Fitting a minibinder to the surface of ClpS

A phenylalanine stands out on one helix of ClpS, its aromatic ring accompanied by valine and leucine side chains in a neighbourhood rich in lysine and glutamate. This patch of the ATP-dependent Clp protease adapter protein ClpS, from Verrucomicrobiota, is the target for a 93-residue minibinder. All structures and outcomes here are computed predictions, not laboratory measurements.

The target sequence is: MAVAQLTSPEVVKEESVEDKVKEAFDQLWGVIVWNDPINLMSYVVYVFQRVLKMSKQDATRHMLEVHNKGKSMVAKETKEKAELLVHQLQGFGLQATMEKT

The starting binder is: DEELEKEKEKAMNVFLAFIEEEYPGPFGEKFAKEMRKEFEKTKGLSLKEQKKILIAFIRRFFDENPDYKDEEDFIIDKLEIVYEILEEAEESR

Here is the predicted structure of the unmutated complex.
Amino acid sequence: MAVAQLTSPEVVKEESVEDKVKEAFDQLWGVIVWNDPINLMSYVVYVFQRVLKMSKQDATRHMLEVHNKGKSMVAKETKEKAELLVHQLQGFGLQATMEKT
Amino acid sequence: DEELEKEKEKAMNVFLAFIEEEYPGPFGEKFAKEMRKEFEKTKGLSLKEQKKILIAFIRRFFDENPDYKDEEDFIIDKLEIVYEILEEAEESR
Repeated sequence: MAVAQLTSPEVVKEESVEDKVKEAFDQLWGVIVWNDPINLMSYVVYVFQRVLKMSKQDATRHMLEVHNKGKSMVAKETKEKAELLVHQLQGFGLQATMEKT
Repeated sequence: DEELEKEKEKAMNVFLAFIEEEYPGPFGEKFAKEMRKEFEKTKGLSLKEQKKILIAFIRRFFDENPDYKDEEDFIIDKLEIVYEILEEAEESR
């Protein structure tokens, strides 16, 4: 069977809007920041505000999560945006990764 | 017209289900309920006009629920994905 369809060999079924939205949301990636004893808590808050555009309150909540639980998911974005955020966070010296959600 | 309105409704259902999964509990339930009411008021409008109204509602909602203010941009970004998909489908007809 071809990718999507049964009846006409080269007529590919077009995805419904509903299915496209579901797939877009299923392909979001979580950006994870990991605990790193080198970085000061206030520096982590600053980086979260600058890179992730968080309020100070939200950046502090995520920083405390990193400190207390070893990691925090600080964003859920498309793959390309998550890759950019990970790269930026790493550029500021944080331990950042991404994972499919 | 009627087919477009049905596609908008189906897309909104997926969006609000996603929001309720991301924010289980009273906050997500309140947002989804109020957003659906606002969505129903936009029937018959163009996609651009509808999106503008829904984004404005989201901003007002978070002004009234400031403890969750930092979720505003995430939710707006996901709504924009929905409307990009709807706009592409409309252009492809």

That phenylalanine is the target's Phe25. In the starting model, the binder surrounds it with Phe15 and Phe18 from helix 1, and Lys78, Ile81 and Val82 from helix 4. Each trial makes changes to the baseline, meaning the best design so far, and is judged against it. Changes always refer to the binder.

Trial 1 combines E22V and I85V, and the predicted binding outcome is a loss. In the baseline, the binder's Glu22 forms a salt bridge with the target's Lys76, while its Ile85 rests against Val17, Lys20 and Val21 on the target helix. Valine cannot supply the charge of the first and is a carbon short of the second. Either could matter, but the variant cannot be placed reliably on the target, so its contacts are unknown. The starting design remains the baseline.

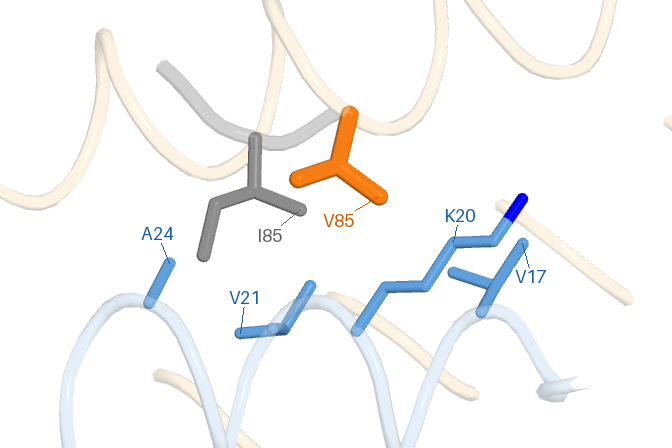
The I85V change, with the old side chain in gray, the new one in orange, and target residues Val17, Lys20, Val21 and Ala24 in blue. Each close-up shows one of several predicted models, with close polar atoms joined by dashes; some don't hold up in repeat predictions, and the text doesn't count them.

In trial 2, D70S and K78L seem to help predicted binding a great deal. The binder's Asp70 hydrogen-bonds to the target's Ser55 but sits close to another negative charge, the target's Asp58. The small, neutral serine lies against the target's Met54 instead. At binder position 78, leucine gives up lysine's salt bridge to target Glu77 and its hydrogen bond to the backbone of target Lys76, while keeping the packing against Phe25 and Leu28.

Elsewhere, the binder's Asp73 gains a salt bridge to the target's Lys53, and its Phe74 reaches the target's Leu28. Less repulsion and a better match to the oily patch are both plausible reasons, though their shares cannot be separated. Both changes enter the baseline.

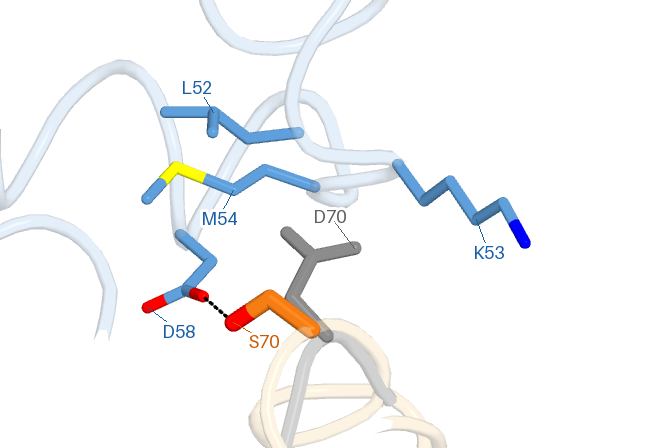
The D70S change near target Leu52, Lys53, Met54 and Asp58, with the old binder laid onto the new pose.

Trial 3, S70E, may make the binder less potent than the baseline, according to the prediction. Where serine touches the target's Met54, glutamate reaches its Arg61 for a salt bridge and its His62 for a hydrogen bond. But it also returns a negative charge to the vicinity of target Asp58, and the bridge from binder Asp73 to target Lys53 disappears. The new polar contacts apparently do not repay those costs, and Ser70 stays.

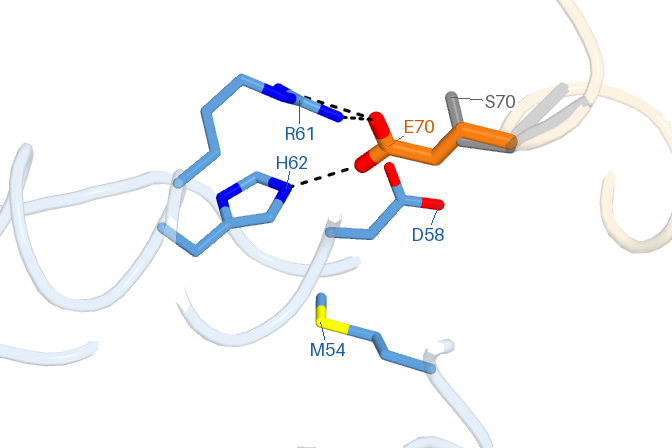
The S70E change near target Met54, Asp58, Arg61 and His62, with the old binder laid onto the new pose.

For trial 4, P66N, the computed outcome against the baseline is a wash. This proline sits in a binder loop with no lasting hold on the target, and asparagine only grazes the target's Ser55. The position seems too peripheral for the swap to matter, and proline is retained.

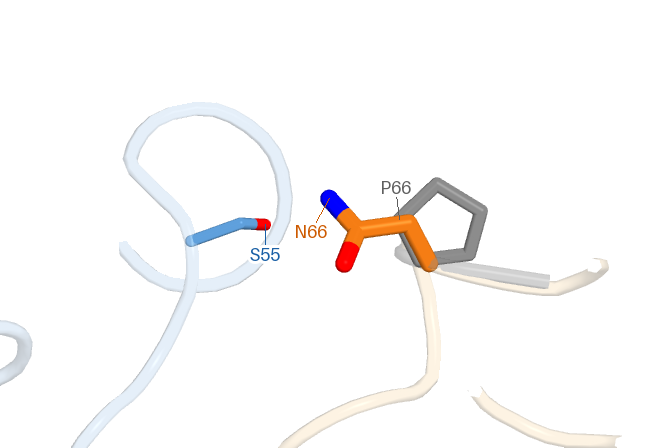
The P66N change beside target Ser55.

In trial 5, F15Y and A17E appear to improve modelled binding. Tyrosine at binder position 15 lies against the target's Phe25, as phenylalanine does, and the neighbouring binder residue Val14 now touches that ring too. Binder position 17 has no regular partner on the target as either alanine or glutamate. Tyrosine keeps the aromatic surface while adding a polar tip, which might suit the edge of an oily patch, but the gain belongs to the pair. Both are carried forward.

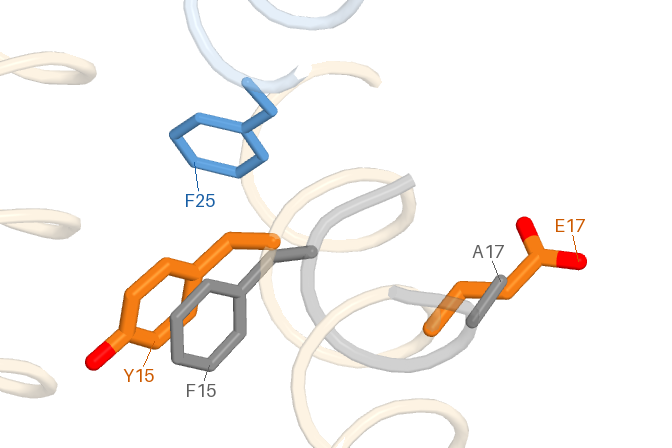
The F15Y and A17E changes, shown with target Phe25.

Trial 6 pairs Y15M with F74Q, which is expected to leave the binder far less potent. Methionine still touches the target's Phe25, though without a flat ring. The binder's Phe74 lies across target Leu28, Lys76 and Glu77, with a backbone hydrogen bond to Glu77, whereas glutamine offers only a hydrogen bond to the backbone of Lys76. The binder's Leu78 also loses touch with target Leu28. Removing both rings probably strips away too much packing, and the changes are dropped.

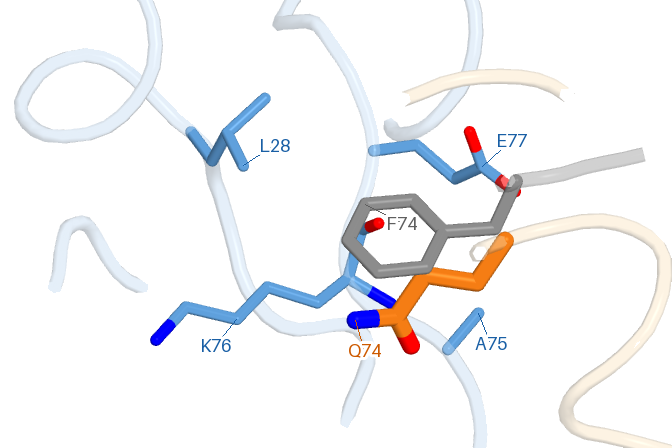
The F74Q change among target Leu28, Ala75, Lys76 and Glu77.

With Y15F and D67G in trial 7, the predicted result is a loss. Binder position 15 meets the target's Phe25 with either ring, and loop position 67 only brushes the target's Asp58 before and after. However, binder Val14 slips off Phe25, and the backbone hydrogen bond between binder Phe74 and target Glu77 goes. Alongside trial 5, this suggests a preference for tyrosine, although a loop loosened by glycine could also be responsible. The baseline holds.

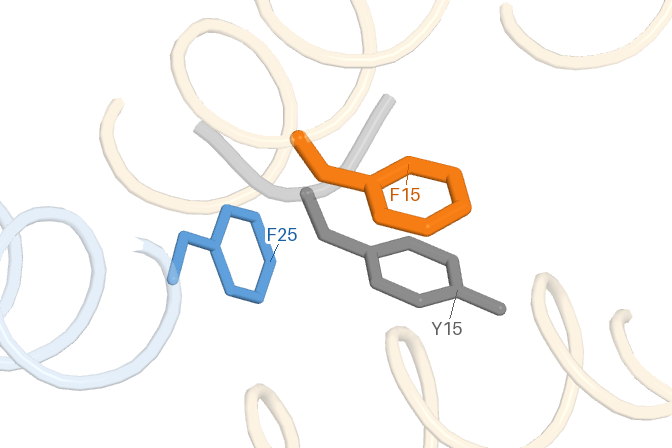
The Y15F change beside target Phe25.

In trial 8, the V14I change seems to do little to predicted binding. The binder's Val14 nestles against target Glu18, Val21, Lys22 and Phe25. Isoleucine keeps all but Phe25, while the binder's Lys10 picks up a salt bridge to target Glu18. There appears to be room for an extra carbon but no net reward for it, so valine stays.

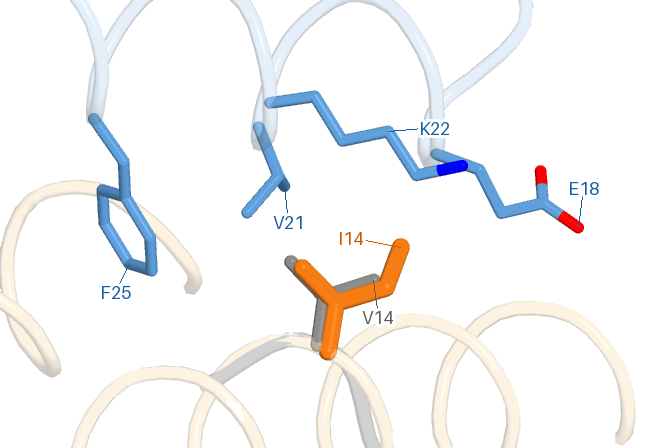
The V14I change among target Glu18, Val21, Lys22 and Phe25.

Trial 9, I75L, is predicted to leave the binder about as potent as the baseline. Although the position is on binder helix 4, neither side chain makes sustained contact with the target. The binder's Ile81 loses its contact with target Phe25 at no evident cost, a reminder that contacts do not all carry equal weight. The change is not kept.

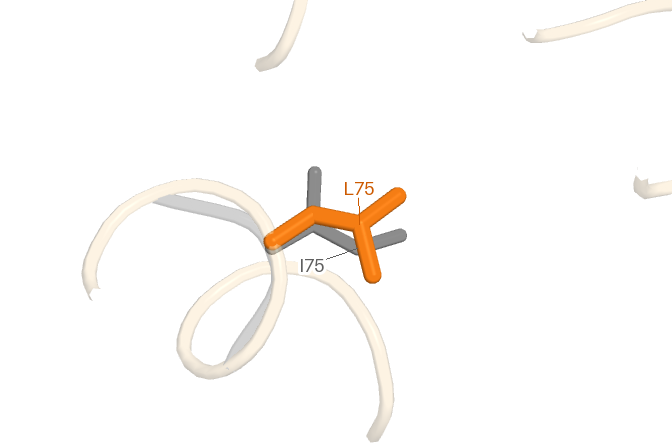
The I75L change, with no target residue near enough to draw.

For D73L in trial 10, the computed binding outcome is a large loss. The binder's Asp73 pairs with the positive charge of the target's Lys53. Leucine cannot do that, and only skims target Leu52, Glu77 and Lys81. The backbone hydrogen bond from binder Phe74 to target Glu77 also breaks. Because this change comes alone, it is good evidence that Asp73 matters in the model, most likely through its salt bridge. The aspartate stays.

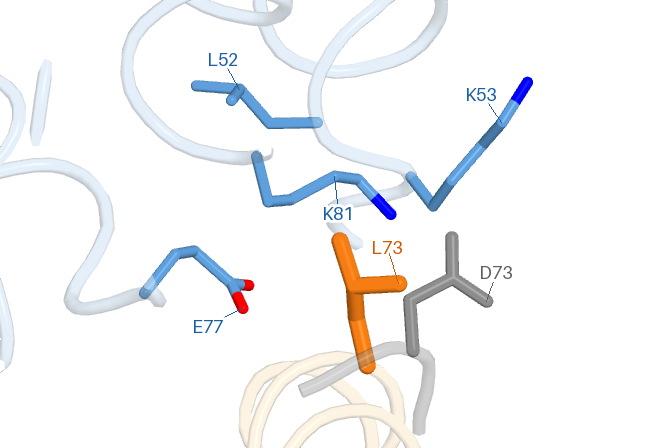
The D73L change near target Leu52, Lys53, Glu77 and Lys81.

In trial 11, F18Y and L78V seem to hurt predicted binding badly. The binder's Phe18 and Leu78 each span the target's Phe25 and Leu28, and both replacements keep Phe25 but let go of Leu28. The effect spreads along helix 4, where the binder loses Ser70's packing on Met54, Asp73's bridge to Lys53 and Phe74's backbone hydrogen bond to Glu77. Valine may be too short, or the tyrosine hydroxyl may be unwelcome among oily side chains. Neither change is adopted.

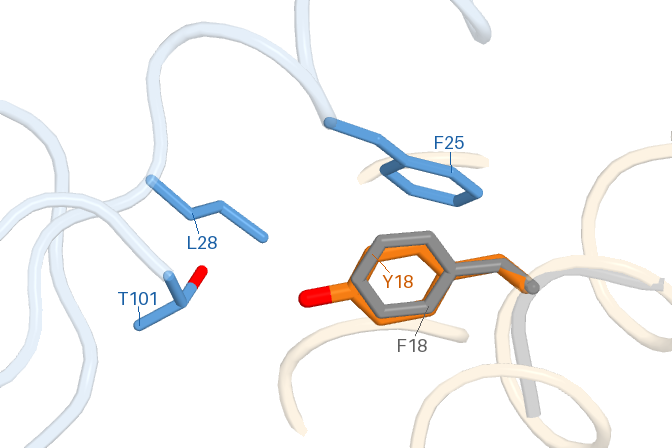
The F18Y change near target Phe25, Leu28 and Thr101, with the old binder laid onto the new pose.

Trial 12, E71Q, may render the binder more potent, going by the prediction. Neither glutamate nor glutamine at this helix 4 position holds a steady contact with the target, so the contacts do not explain the result. One clue is that Glu71 lies near the target's Asp58 in the starting design, and removing its charge might ease a longer-range repulsion. Gln71 joins the baseline.

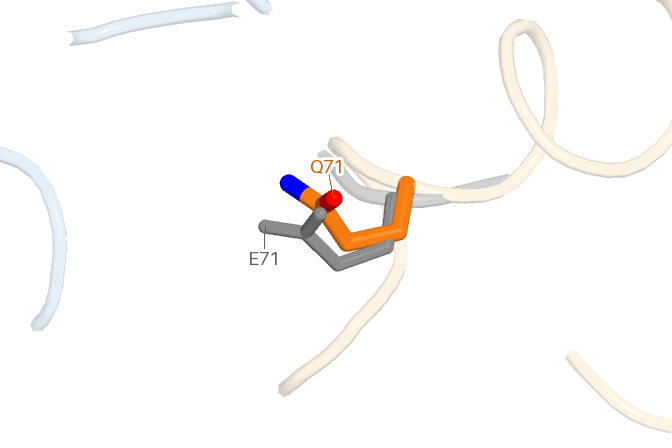
The E71Q change, with no target residue close enough to appear.

Trial 13 combines V14I with E91A, and the predicted outcome is a wash. Isoleucine again keeps target Glu18, Val21 and Lys22 while losing Phe25, and the binder's Ile81 also comes away from that ring. Position 91, near the end of binder helix 4, does not engage the target in either form. The baseline is unchanged.

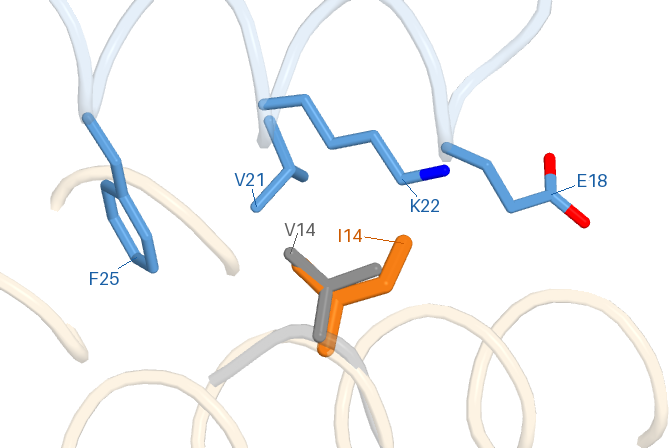
The V14I change, shown with target Glu18, Val21, Lys22 and Phe25.

In trial 14, V14L and D77G appear to weaken modelled binding sharply. Leucine at binder position 14 touches the same target residues as the tolerated isoleucine. The binder's Asp77, despite lying near the like charge of target Glu77, packs against it and forms a salt bridge with target Lys81, which glycine scarcely reaches. Binder Phe74 also loses its backbone hydrogen bond to the target, and Ile81 its packing on Phe25. Glycine is the likelier culprit, since it removes a side chain and tends to destabilize helices, but it is not tested alone. Both changes are discarded.

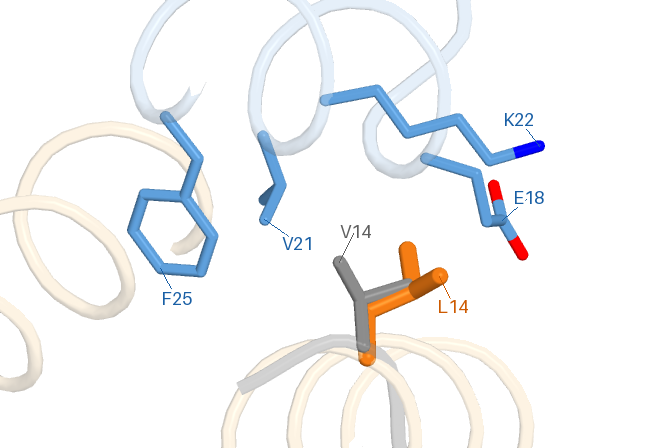
The V14L change among target Glu18, Val21, Lys22 and Phe25.

Trial 15 brings D77W and V82M, which are expected to make the binder much less potent. Tryptophan removes the charge that pairs with the target's Lys81, and methionine puts a longer chain where the binder's Val82 fits against target Val21 and Phe25. Crowding is a reasonable guess, but the prediction gives no trustworthy arrangement of the complex in which to check it. The baseline stands.

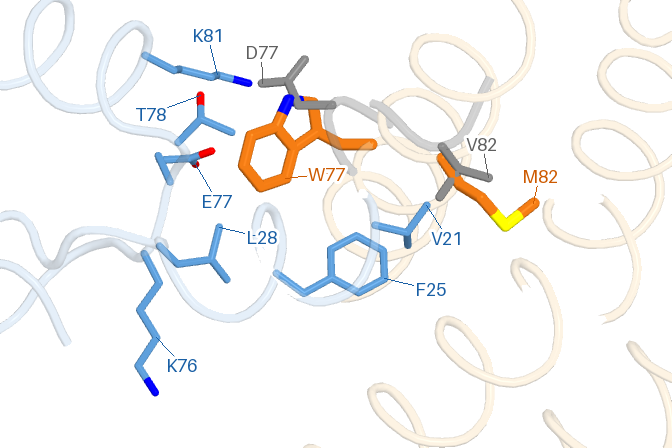
The D77W and V82M changes, with target residues including Val21, Phe25, Glu77 and Lys81.

For V14I with K33R in trial 16, the computed binding is about level with the baseline. Isoleucine once more covers target Glu18, Val21 and Lys22 without Phe25. Position 33, on binder helix 2, swaps one positive side chain for another, and neither has a stable partner on the target. Neither change is carried forward.

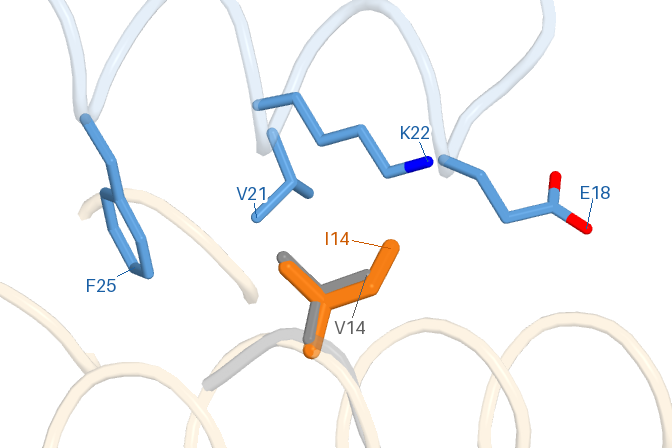
The V14I change beside target Glu18, Val21, Lys22 and Phe25.

In trial 17, D1S and K10T seem to make little difference to predicted binding. The binder's first residue stays out of the interface either way. Its Lys10 leans on the target's Glu18, and threonine gives up that contact, which suggests that this part of the rim contributes little. The baseline stays as it is.

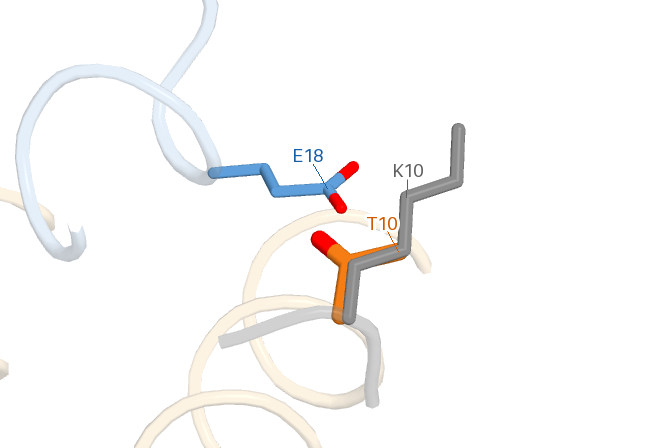
The K10T change beside target Glu18.

The best design overall is the one from trial 12. It carries F15Y, A17E, D70S, E71Q and K78L, has a confidently modelled interface, and is predicted to bind far better than the starting binder.

Its sequence is: DEELEKEKEKAMNVYLEFIEEEYPGPFGEKFAKEMRKEFEKTKGLSLKEQKKILIAFIRRFFDENPDYKSQEDFIIDLLEIVYEILEEAEESR

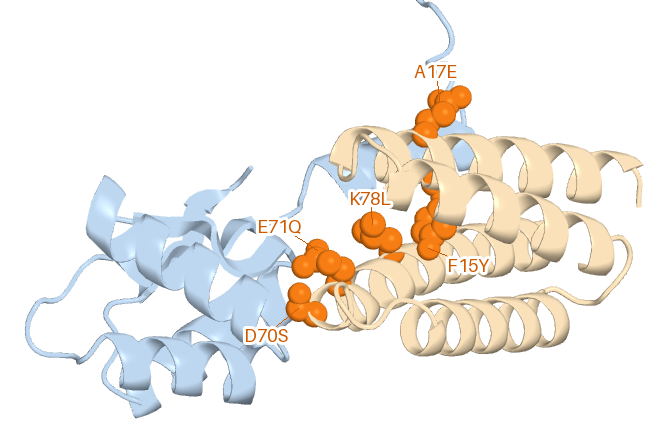
The whole final complex, with the target in pale blue, the binder in pale orange, and side chains that differ from the start as orange spheres.

What the predictions favor against this target is a close hydrophobic cover over its Phe25 and Leu28. The binder supplies that with aromatic rings at Tyr15, Phe18 and Phe74, together with Leu78. Paired changes that remove rings or surrender contact with Leu28 fare very poorly. The binder's Val14, Ile81, Val82, Ile85 and Leu86 extend the cover along the target helix, from Phe25 to Val21 and Val17. Position 14 accepts valine or isoleucine, while the variants with a longer residue at 82 or a shorter one at 85 do worse, each in the company of another change.

Around that core, the predictions favor acidic binder residues facing target lysines: Asp73 opposite Lys53 most clearly and, on the evidence of paired changes, Asp77 opposite Lys81 and Glu22 opposite Lys76. Toward the target's Asp58 they favor neutral polar side chains, with serine at binder position 70 and glutamine at 71. The things to avoid, in these models, are negative charge at those two positions, oily residues or glycine in place of the salt-bridging acids, and changes that uncover the target's Leu28.